# Editing a minibinder against an F420-dependent oxidoreductase family protein

The surface this binder covers is largely hydrophobic, formed by helix, strand and loop residues rich in leucine. It belongs to an NADP oxidoreductase coenzyme F420-dependent family protein from Alphaproteobacteria. Nothing here is measured: all structures and binding outcomes are computed predictions.

Target sequence: MRVGIIGATGWLGSALGKQLLDHGLVAPENMVLLNRSGPRSEYHGYHGAIWAHDANDLVAQVDIVVLSVRPYDWPSLNLQADGKMVLSFMAGALLR

Starting binder, 90 residues: MRFTLIDAILDKDGLLHIYLKDLDDDDDDDILTFIFQIDDDGNARLVKSNASDLEAFLPHIGEGIYVLVLRDEDGKIIALIAFNNGTFYR

Each round edits the parent, the best design so far, and is compared with it. Edited residues always belong to the binder, and the partners they touch belong to the target.

## Round 1: Leu5→Trp/Glu63→Leu/Arg71→Trp/Ile77→Trp

Glu63 rests on the target's Trp11, Arg71 on Leu25, and Ile77 on Leu25 and Ile64, while Leu5 has no stable partner. The variant ranks far worse, with no reliable binding mode. Two tryptophans near Leu25 may be too bulky together.

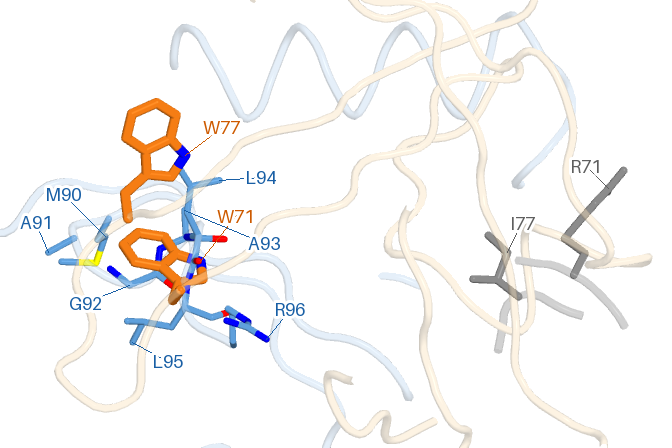
Ile77→Trp and Arg71→Trp, overlaid on the parent's pose with target Met90 to Arg96; old side chains are gray, new ones orange and target residues blue. In every panel, a dashed line is a polar contact in that particular model; the discussion ignores those that don't recur across predictions.

## Round 2: Ile77→Ser/Tyr89→Lys

Ile77 lies against the target's Leu25 and Ile64; the binder's Tyr89 makes no lasting contact. This pair ranks far worse and cannot be placed with confidence. Small, polar serine probably leaves those greasy partners uncovered.

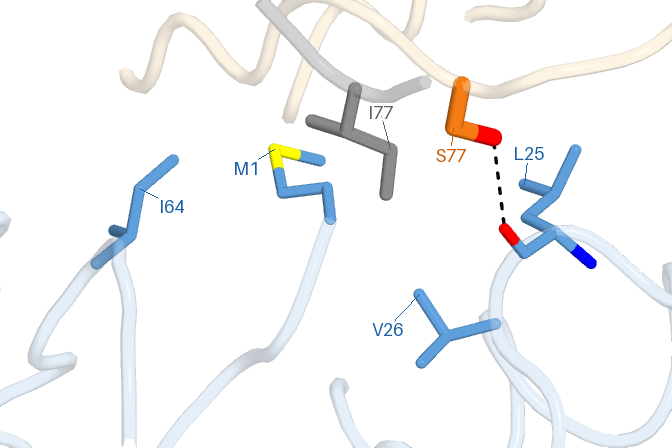
Ile77→Ser with target Met1, Leu25, Val26 and Ile64.

## Round 3: Pro59→Leu/Ile61→Val/Asn84→Ala

Pro59 touches the target's Gln19, Ile61 meets Leu12, Ala15, Leu16 and Phe89, and Asn84 grazes Leu94. The design ranks better and becomes the parent.

Leu59 reaches beyond Gln19 to Leu20, His23 and Leu25, and the backbone of binder His60 gains a hydrogen bond to Gln19. Val61 keeps only Ala15 and Leu16, and Ala84 has no steady partner. Leucine's reach and the removal of a proline from a strand are plausible benefits, though neither is tested alone.

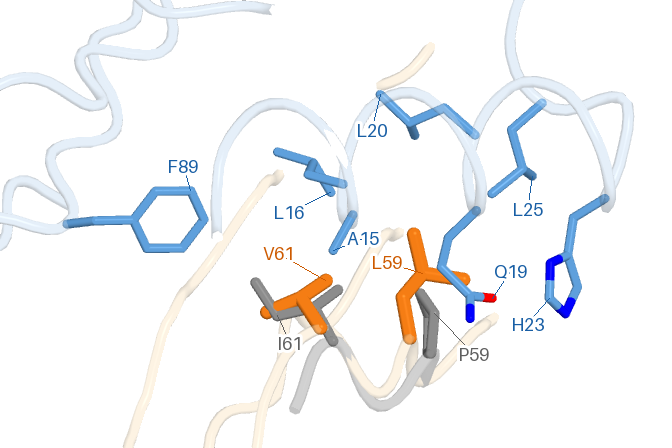
Ile61→Val and Pro59→Leu with target Ala15, Leu16, Gln19, Leu20, His23, Leu25 and Phe89.

## Round 4: Phe57→Leu/Ile77→Asp/Ala79→Lys

Phe57 covers the target's Leu25, Ile77 contacts Ile64, and Ala79 brushes Met85. The result ranks far worse, and its placement is uncertain. Charges beside hydrophobic residues are a likely cause, since burying them means stripping away their water.

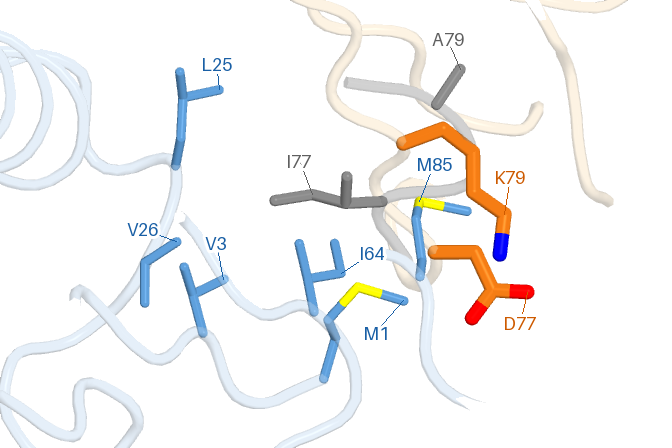
Ile77→Asp and Ala79→Lys with target Met1, Val3, Leu25, Val26, Ile64 and Met85.

## Round 5: Gly62→Glu/Ile65→Leu/Arg71→Asn/Leu80→Phe

Ile65 sits on the target's Leu12, Arg71 on Leu25 and Leu80 on Leu87; Gly62 has no regular contact. Together the edits rank worse.

Phe80 spreads across Leu16, Leu20, Ile64, Val66 and Leu87, Glu62 meets Trp11 and Leu12, and Leu65 adds Phe89, while Asn71 nearly loses Leu25. Wider contact is no guarantee: an acid against nonpolar residues, or the shorter side chain at 71, may outweigh it.

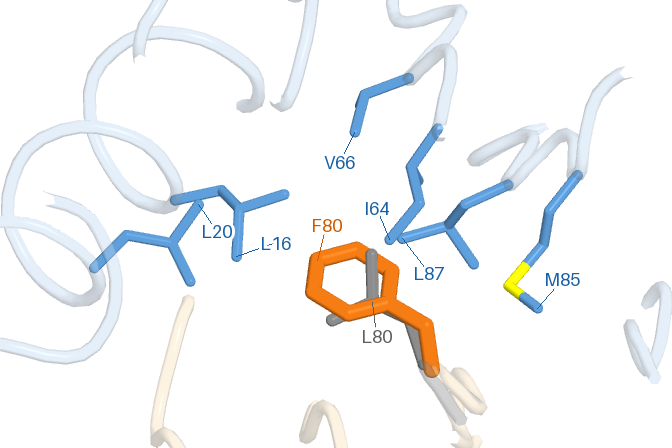
Leu80→Phe with target Leu16, Leu20, Ile64, Val66, Met85 and Leu87.

## Round 6: Leu5→Glu/Val69→Ser/Lys76→Asn/Ile81→Ser

In this parent Leu5 leans on the target's Arg96, Val69 on Leu25 and Lys76 on Met1, with Ile81 skimming Leu87 and Arg96. The variant ranks far worse.

The binder shifts, bringing its Tyr89 onto the target's Phe89. Asn76 keeps Met1, but Glu5 loses Arg96 despite the opposite charge, and both serines make only glancing contact. Stripping hydrophobic side chains from strands may weaken both fold and interface.

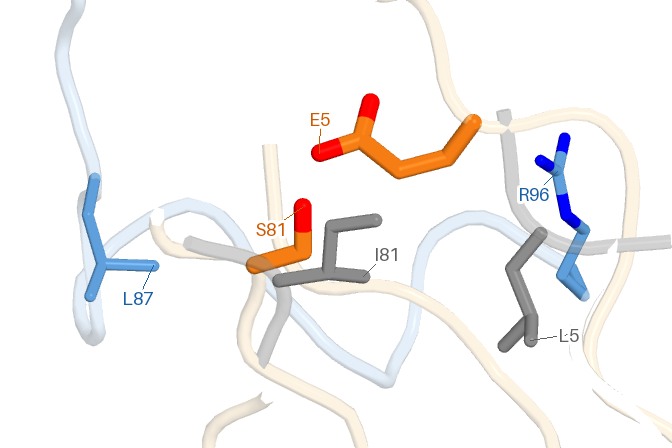
Leu5→Glu and Ile81→Ser with target Leu87 and Arg96.

## Round 7: Phe57→Lys/Leu59→Arg/Arg71→Pro/Ala82→Ser

Phe57, Leu59 and Arg71 surround the target's Leu25, with Leu59 also on Gln19, Leu20 and His23. Ala82 faces Leu87 and Phe89. This set ranks far worse, yielding no trustworthy complex. Placing charges on the leucine patch and a proline in a strand could each be responsible.

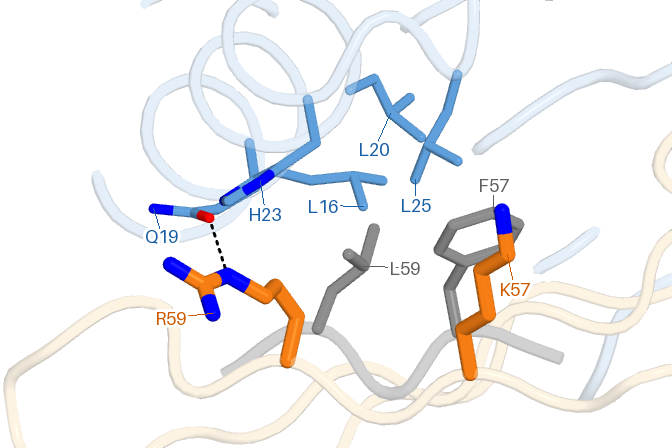
Leu59→Arg and Phe57→Lys with target Leu16, Gln19, Leu20, His23 and Leu25.

## Round 8: Phe57→Thr/Leu59→Gln/Lys76→Arg/Ala82→Pro

Phe57 and Leu59 share the target's Leu25, Lys76 touches Met1, and Ala82 lies on Leu87 and Phe89. The design ranks far worse, without a dependable pose. Glutamine makes a hydrophobic contact polar, and proline lacks the backbone NH that strands use for pairing; either may contribute.

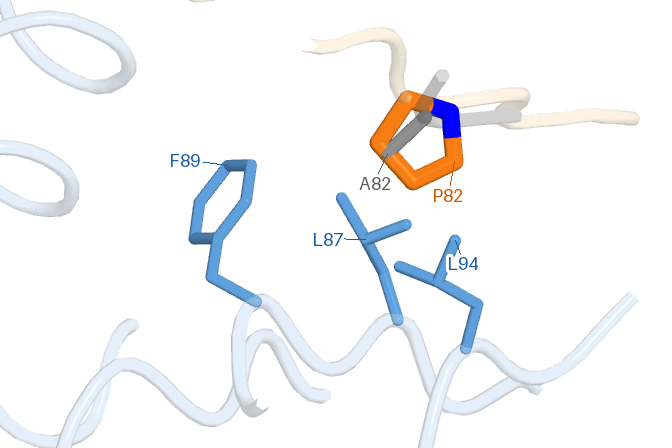
Ala82→Pro, overlaid on the parent's pose, with target Leu87, Phe89 and Leu94.

## Round 9: Leu59→Ile/Ile65→Val/Val67→Ala

Leu59 spans the target's Gln19, Leu20, His23 and Leu25, Ile65 touches Leu12, and Val67 sits among Leu16, Leu87 and Phe89. Although all three stay hydrophobic, the variant ranks far worse and has no clear placement. Shape seems to matter too: two side chains shrink, and isoleucine branches closer to the backbone than leucine.

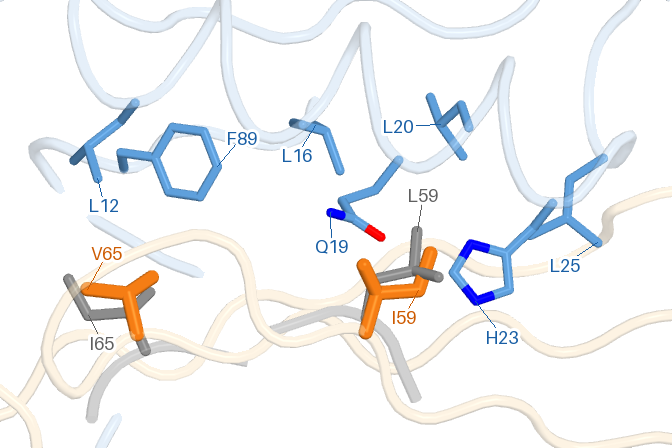
Leu59→Ile and Ile65→Val with target Leu12, Leu16, Gln19, Leu20, His23, Leu25 and Phe89.

## Round 10: Val61→Ala/Val67→Ala/Arg71→Lys

Val61 contacts the target's Ala15 and Leu16, Val67 contacts Leu16, Leu87 and Phe89, and Arg71 contacts Leu25. The combination ranks far worse, and the prediction cannot settle on a complex. Trimming both valines probably leaves a gap around Leu16.

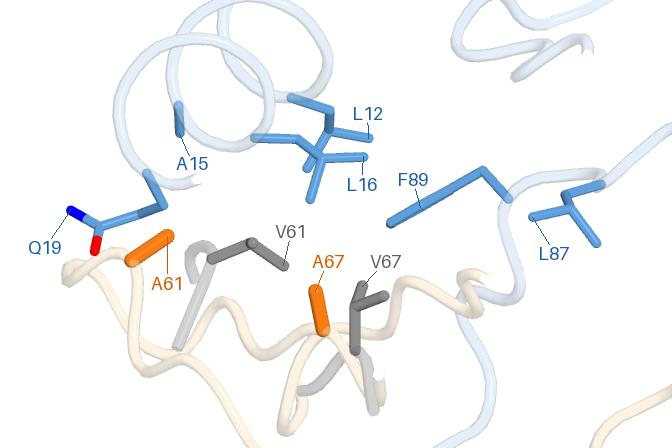
Val61→Ala and Val67→Ala with target Leu12, Ala15, Leu16, Gln19, Leu87 and Phe89.

## Round 11: Phe57→Thr/His60→Leu/Ile78→Val

Phe57 rests on the target's Leu25, the His60 backbone hydrogen-bonds to Gln19, and Ile78 grazes Met85. This design ranks better and is the new parent.

All three contacts persist, so they do not explain the gain. Position 57 evidently needs no aromatic ring, which suggests that Thr57 was not the main problem in round 8.

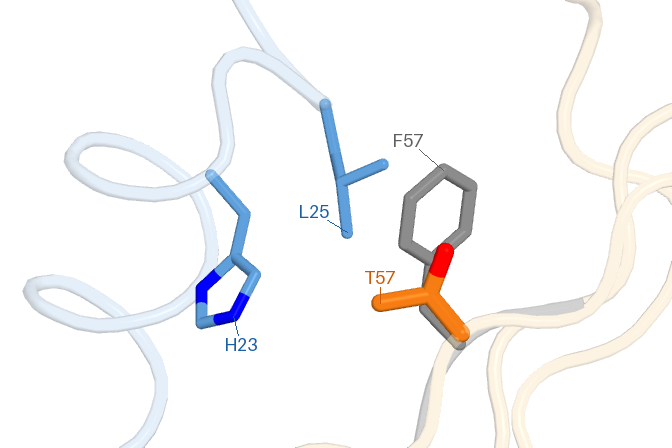
Phe57→Thr with target His23 and Leu25.

## Round 12: Glu63→Asp/Val67→Pro/Phe83→Leu

Val67 nestles against the target's Leu16, Leu87 and Phe89, Phe83 brushes Leu94, and Glu63 now has no stable partner. The edits rank far worse.

The binder moves: Pro67 retains only Leu16, and Leu59 loses the target's Leu20. Asp63 skims Trp11 and Leu12, while Leu83 makes no lasting contact. Proline probably distorts a central strand.

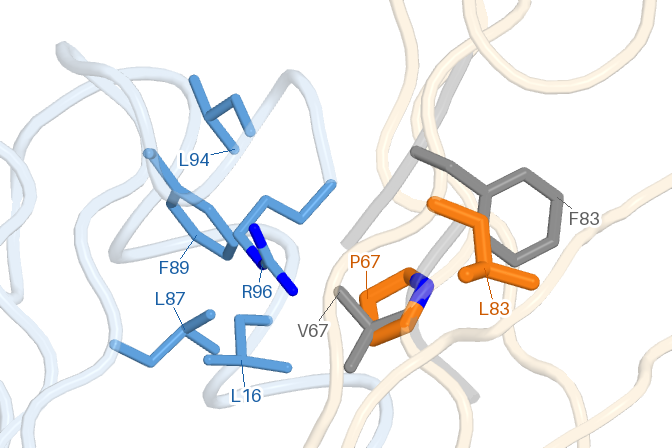
Val67→Pro and Phe83→Leu with target Leu16, Leu87, Phe89, Leu94 and Arg96.

## Round 13: Glu63→Gln/Ile65→Leu/Ala82→Val

Ala82 touches the target's Leu87, Phe89 and Leu94, Ile65 just reaches Leu12, and Glu63 is unengaged. The variant ranks worse.

Leu65 sits more fully on Leu12 and Gln63 stays free, but Val82 loses Leu94 and the binder's Val67 loses Leu87. Valine's branch next to the backbone may fit poorly at 82, though Leu65 also appeared in the lower-ranked design of round 5.

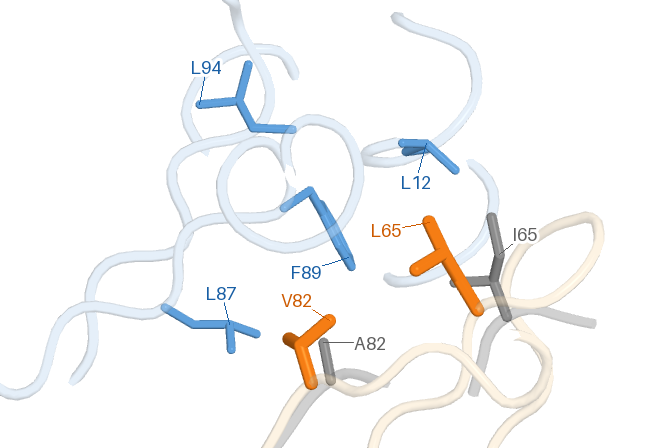
Ala82→Val and Ile65→Leu with target Leu12, Leu87, Phe89 and Leu94.

## Round 14: Leu60→Lys/Gly62→Phe/Tyr89→Asp

The Leu60 backbone bonds to the target's Gln19, Gly62 grazes Leu12, and the binder's Tyr89 now lies on Leu94 and Leu95. This trio ranks worse.

Phe62 finds Trp11, but Lys60 loses the hydrogen bond and Asp89 has no steady partner. Giving up the aromatic cover over two leucines is a plausible cost.

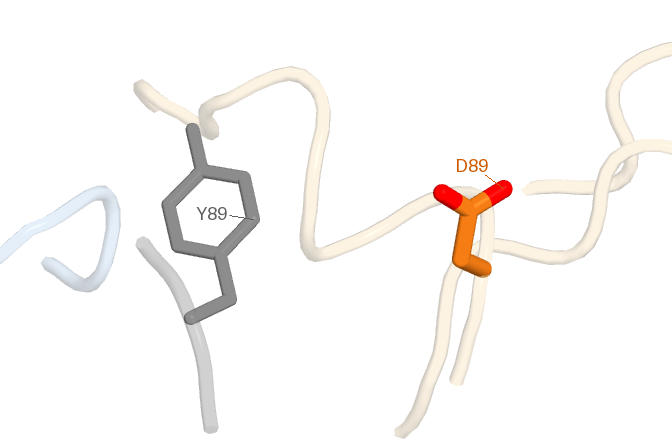
Tyr89→Asp, with the old binder overlaid on the new pose and no target residue close enough to draw.

## Round 15: Leu59→Phe/Val67→Gln/Lys76→Ala/Ile77→Leu

Leu59 covers the target's Gln19, Leu20, His23 and Leu25, and Val67 covers Leu16, Leu87 and Phe89. Lys76 touches Met1, and Ile77 touches Ile64. The result ranks far worse, with no credible pose. A polar amide at 67 and a large ring at 59 are the likeliest misfits.

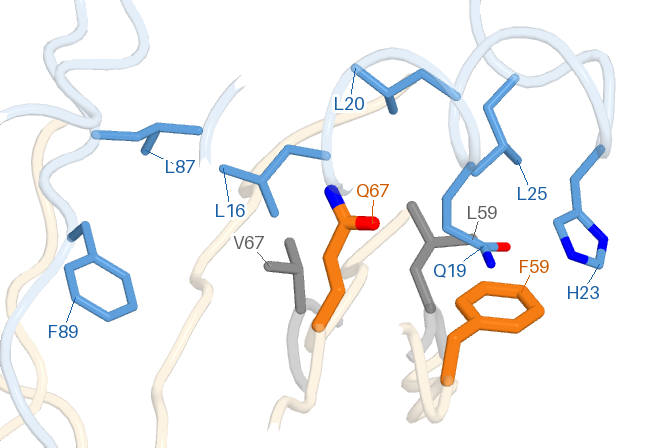
Leu59→Phe and Val67→Gln with target Leu16, Gln19, Leu20, His23, Leu25, Leu87 and Phe89.

## Round 16: Lys21→Arg/Arg90→Gln

Neither Lys21, in a strand, nor Arg90, at the binder's end, contacts the target steadily. The pair ranks better and is carried forward. The new residues also stay off the interface, so contacts offer no explanation.

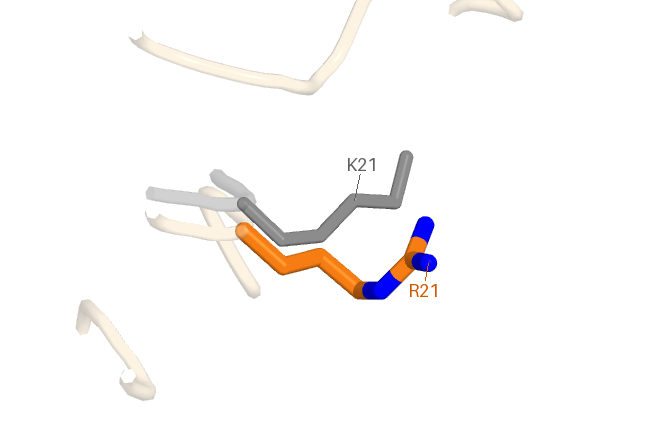
Lys21→Arg, with no target residue close enough to draw.

## Round 17: Leu32→Asp/Asp53→Thr

Leu32, in a strand, and Asp53, in a loop, have no regular target partners. The variant ranks about the same, and the parent stays. Neither replacement engages the target, which may be why the changes are tolerated.

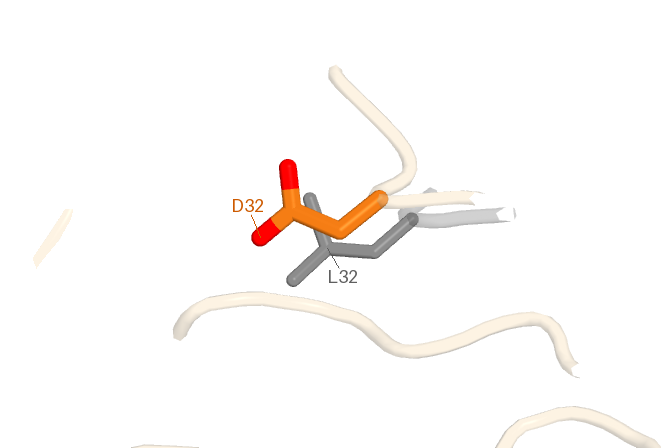
Leu32→Asp, with no target residue near enough to show.

## Round 18: Leu60→Met/Ile77→Phe

Leu60 makes the backbone bond to the target's Gln19, and Ile77 touches Ile64. The design ranks about level with the parent, which is kept.

Phe77 extends to Leu20, Leu25 and Val26, and the binder's Val61 picks up Leu12, but Met60 loses the hydrogen bond. These effects may cancel. Position 77 can, at least, hold an aromatic ring.

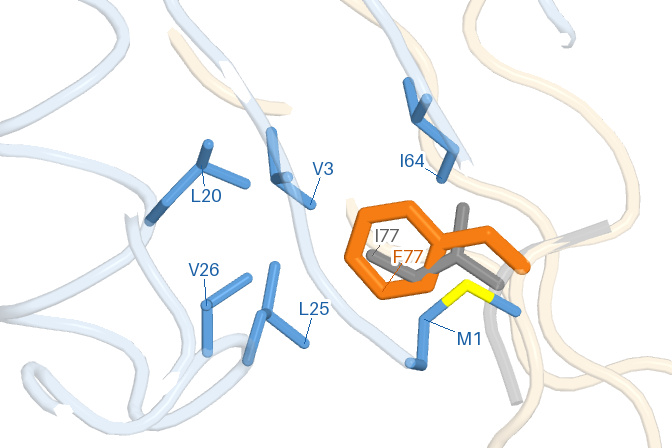
Ile77→Phe with target Met1, Val3, Leu20, Leu25, Val26 and Ile64.

## Round 19: Leu5→Tyr/Ile35→Thr/Gly62→Ala/Ala82→Asn

Ala82 rests on the target's Leu87, Phe89 and Leu94; Leu5, Ile35 and Gly62 have no steady contact in this parent. The variant ranks better and takes its place.

Asn82 keeps Leu87 and Phe89, hydrogen-bonds to the backbone of Ser88 and Phe89, and pairs its own backbone with Ala93. Tyr5 lies on Ala93 and bonds to the Leu94 backbone. Ala62 meets Trp11, while Thr35 stays clear. The binder's Asp7 gains a salt bridge to Arg96, and its Ala8 touches Leu95 and pairs backbones with Arg96. Securing the target's C-terminal tail probably drives the gain, though no single edit can be credited.

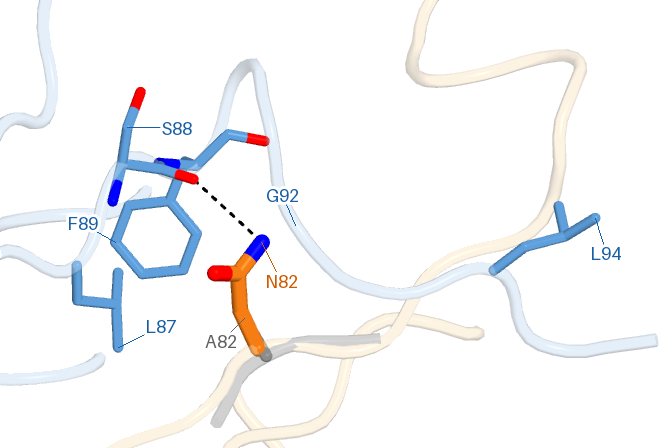
Ala82→Asn with target Leu87, Ser88, Phe89, Gly92 and Leu94.

## The resulting design

The round 19 design is the best overall. It carries the edits of rounds 3, 11, 16 and 19, ranks far better than the start, and has a confidently predicted interface.

Final binder: MRFTYIDAILDKDGLLHIYLRDLDDDDDDDILTFTFQIDDDGNARLVKSNASDLEATLLLVAEGIYVLVLRDEDGKIVALINFANGTFYQ

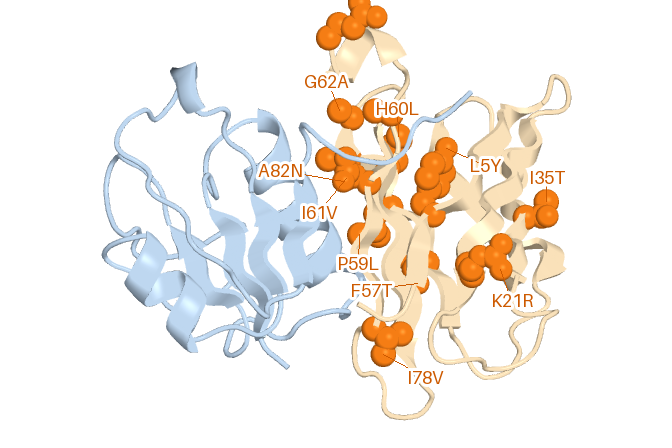
The whole final complex, with the target pale blue, the binder pale orange and side chains that differ from the start as orange spheres.

## What this target wants

The predictions favor a closely fitted hydrophobic center. The binder's Val61, Ile65 and Val67 cover the target's Leu12, Ala15, Leu16, Leu87 and Phe89, helped by Leu80 on Leu87 and the binder's aromatic Phe88 near Trp11. Leucine at 59 spans the target's Gln19, Leu20, His23 and Leu25, beside the backbone bond from position 60 to Gln19. Thr57, Val69 and Arg71 complete the cover of Leu25. Position 77 suits isoleucine or phenylalanine against the target's Ile64, and 62 accepts a small alanine against Trp11.

Along the target's Ser88 to Arg96, the predictions favor hydrogen bonding as well as packing. Binder Asn82, Tyr5 and Tyr89 bond to the target's backbone, binder Ala8, Leu10 and Ala84 pair with it through their own backbones, and Asp7 complements the charge of Arg96.

They disfavor prolines in the contacting strands, charged or polar residues at 59, 67 and 77, and smaller side chains at 67 or 69. Every variant that replaced Leu59, Ile65, Val67 or Arg71 ranks worse, even with similar chemistry. Because the edits always came in groups, these are patterns across designs rather than proven effects of single residues.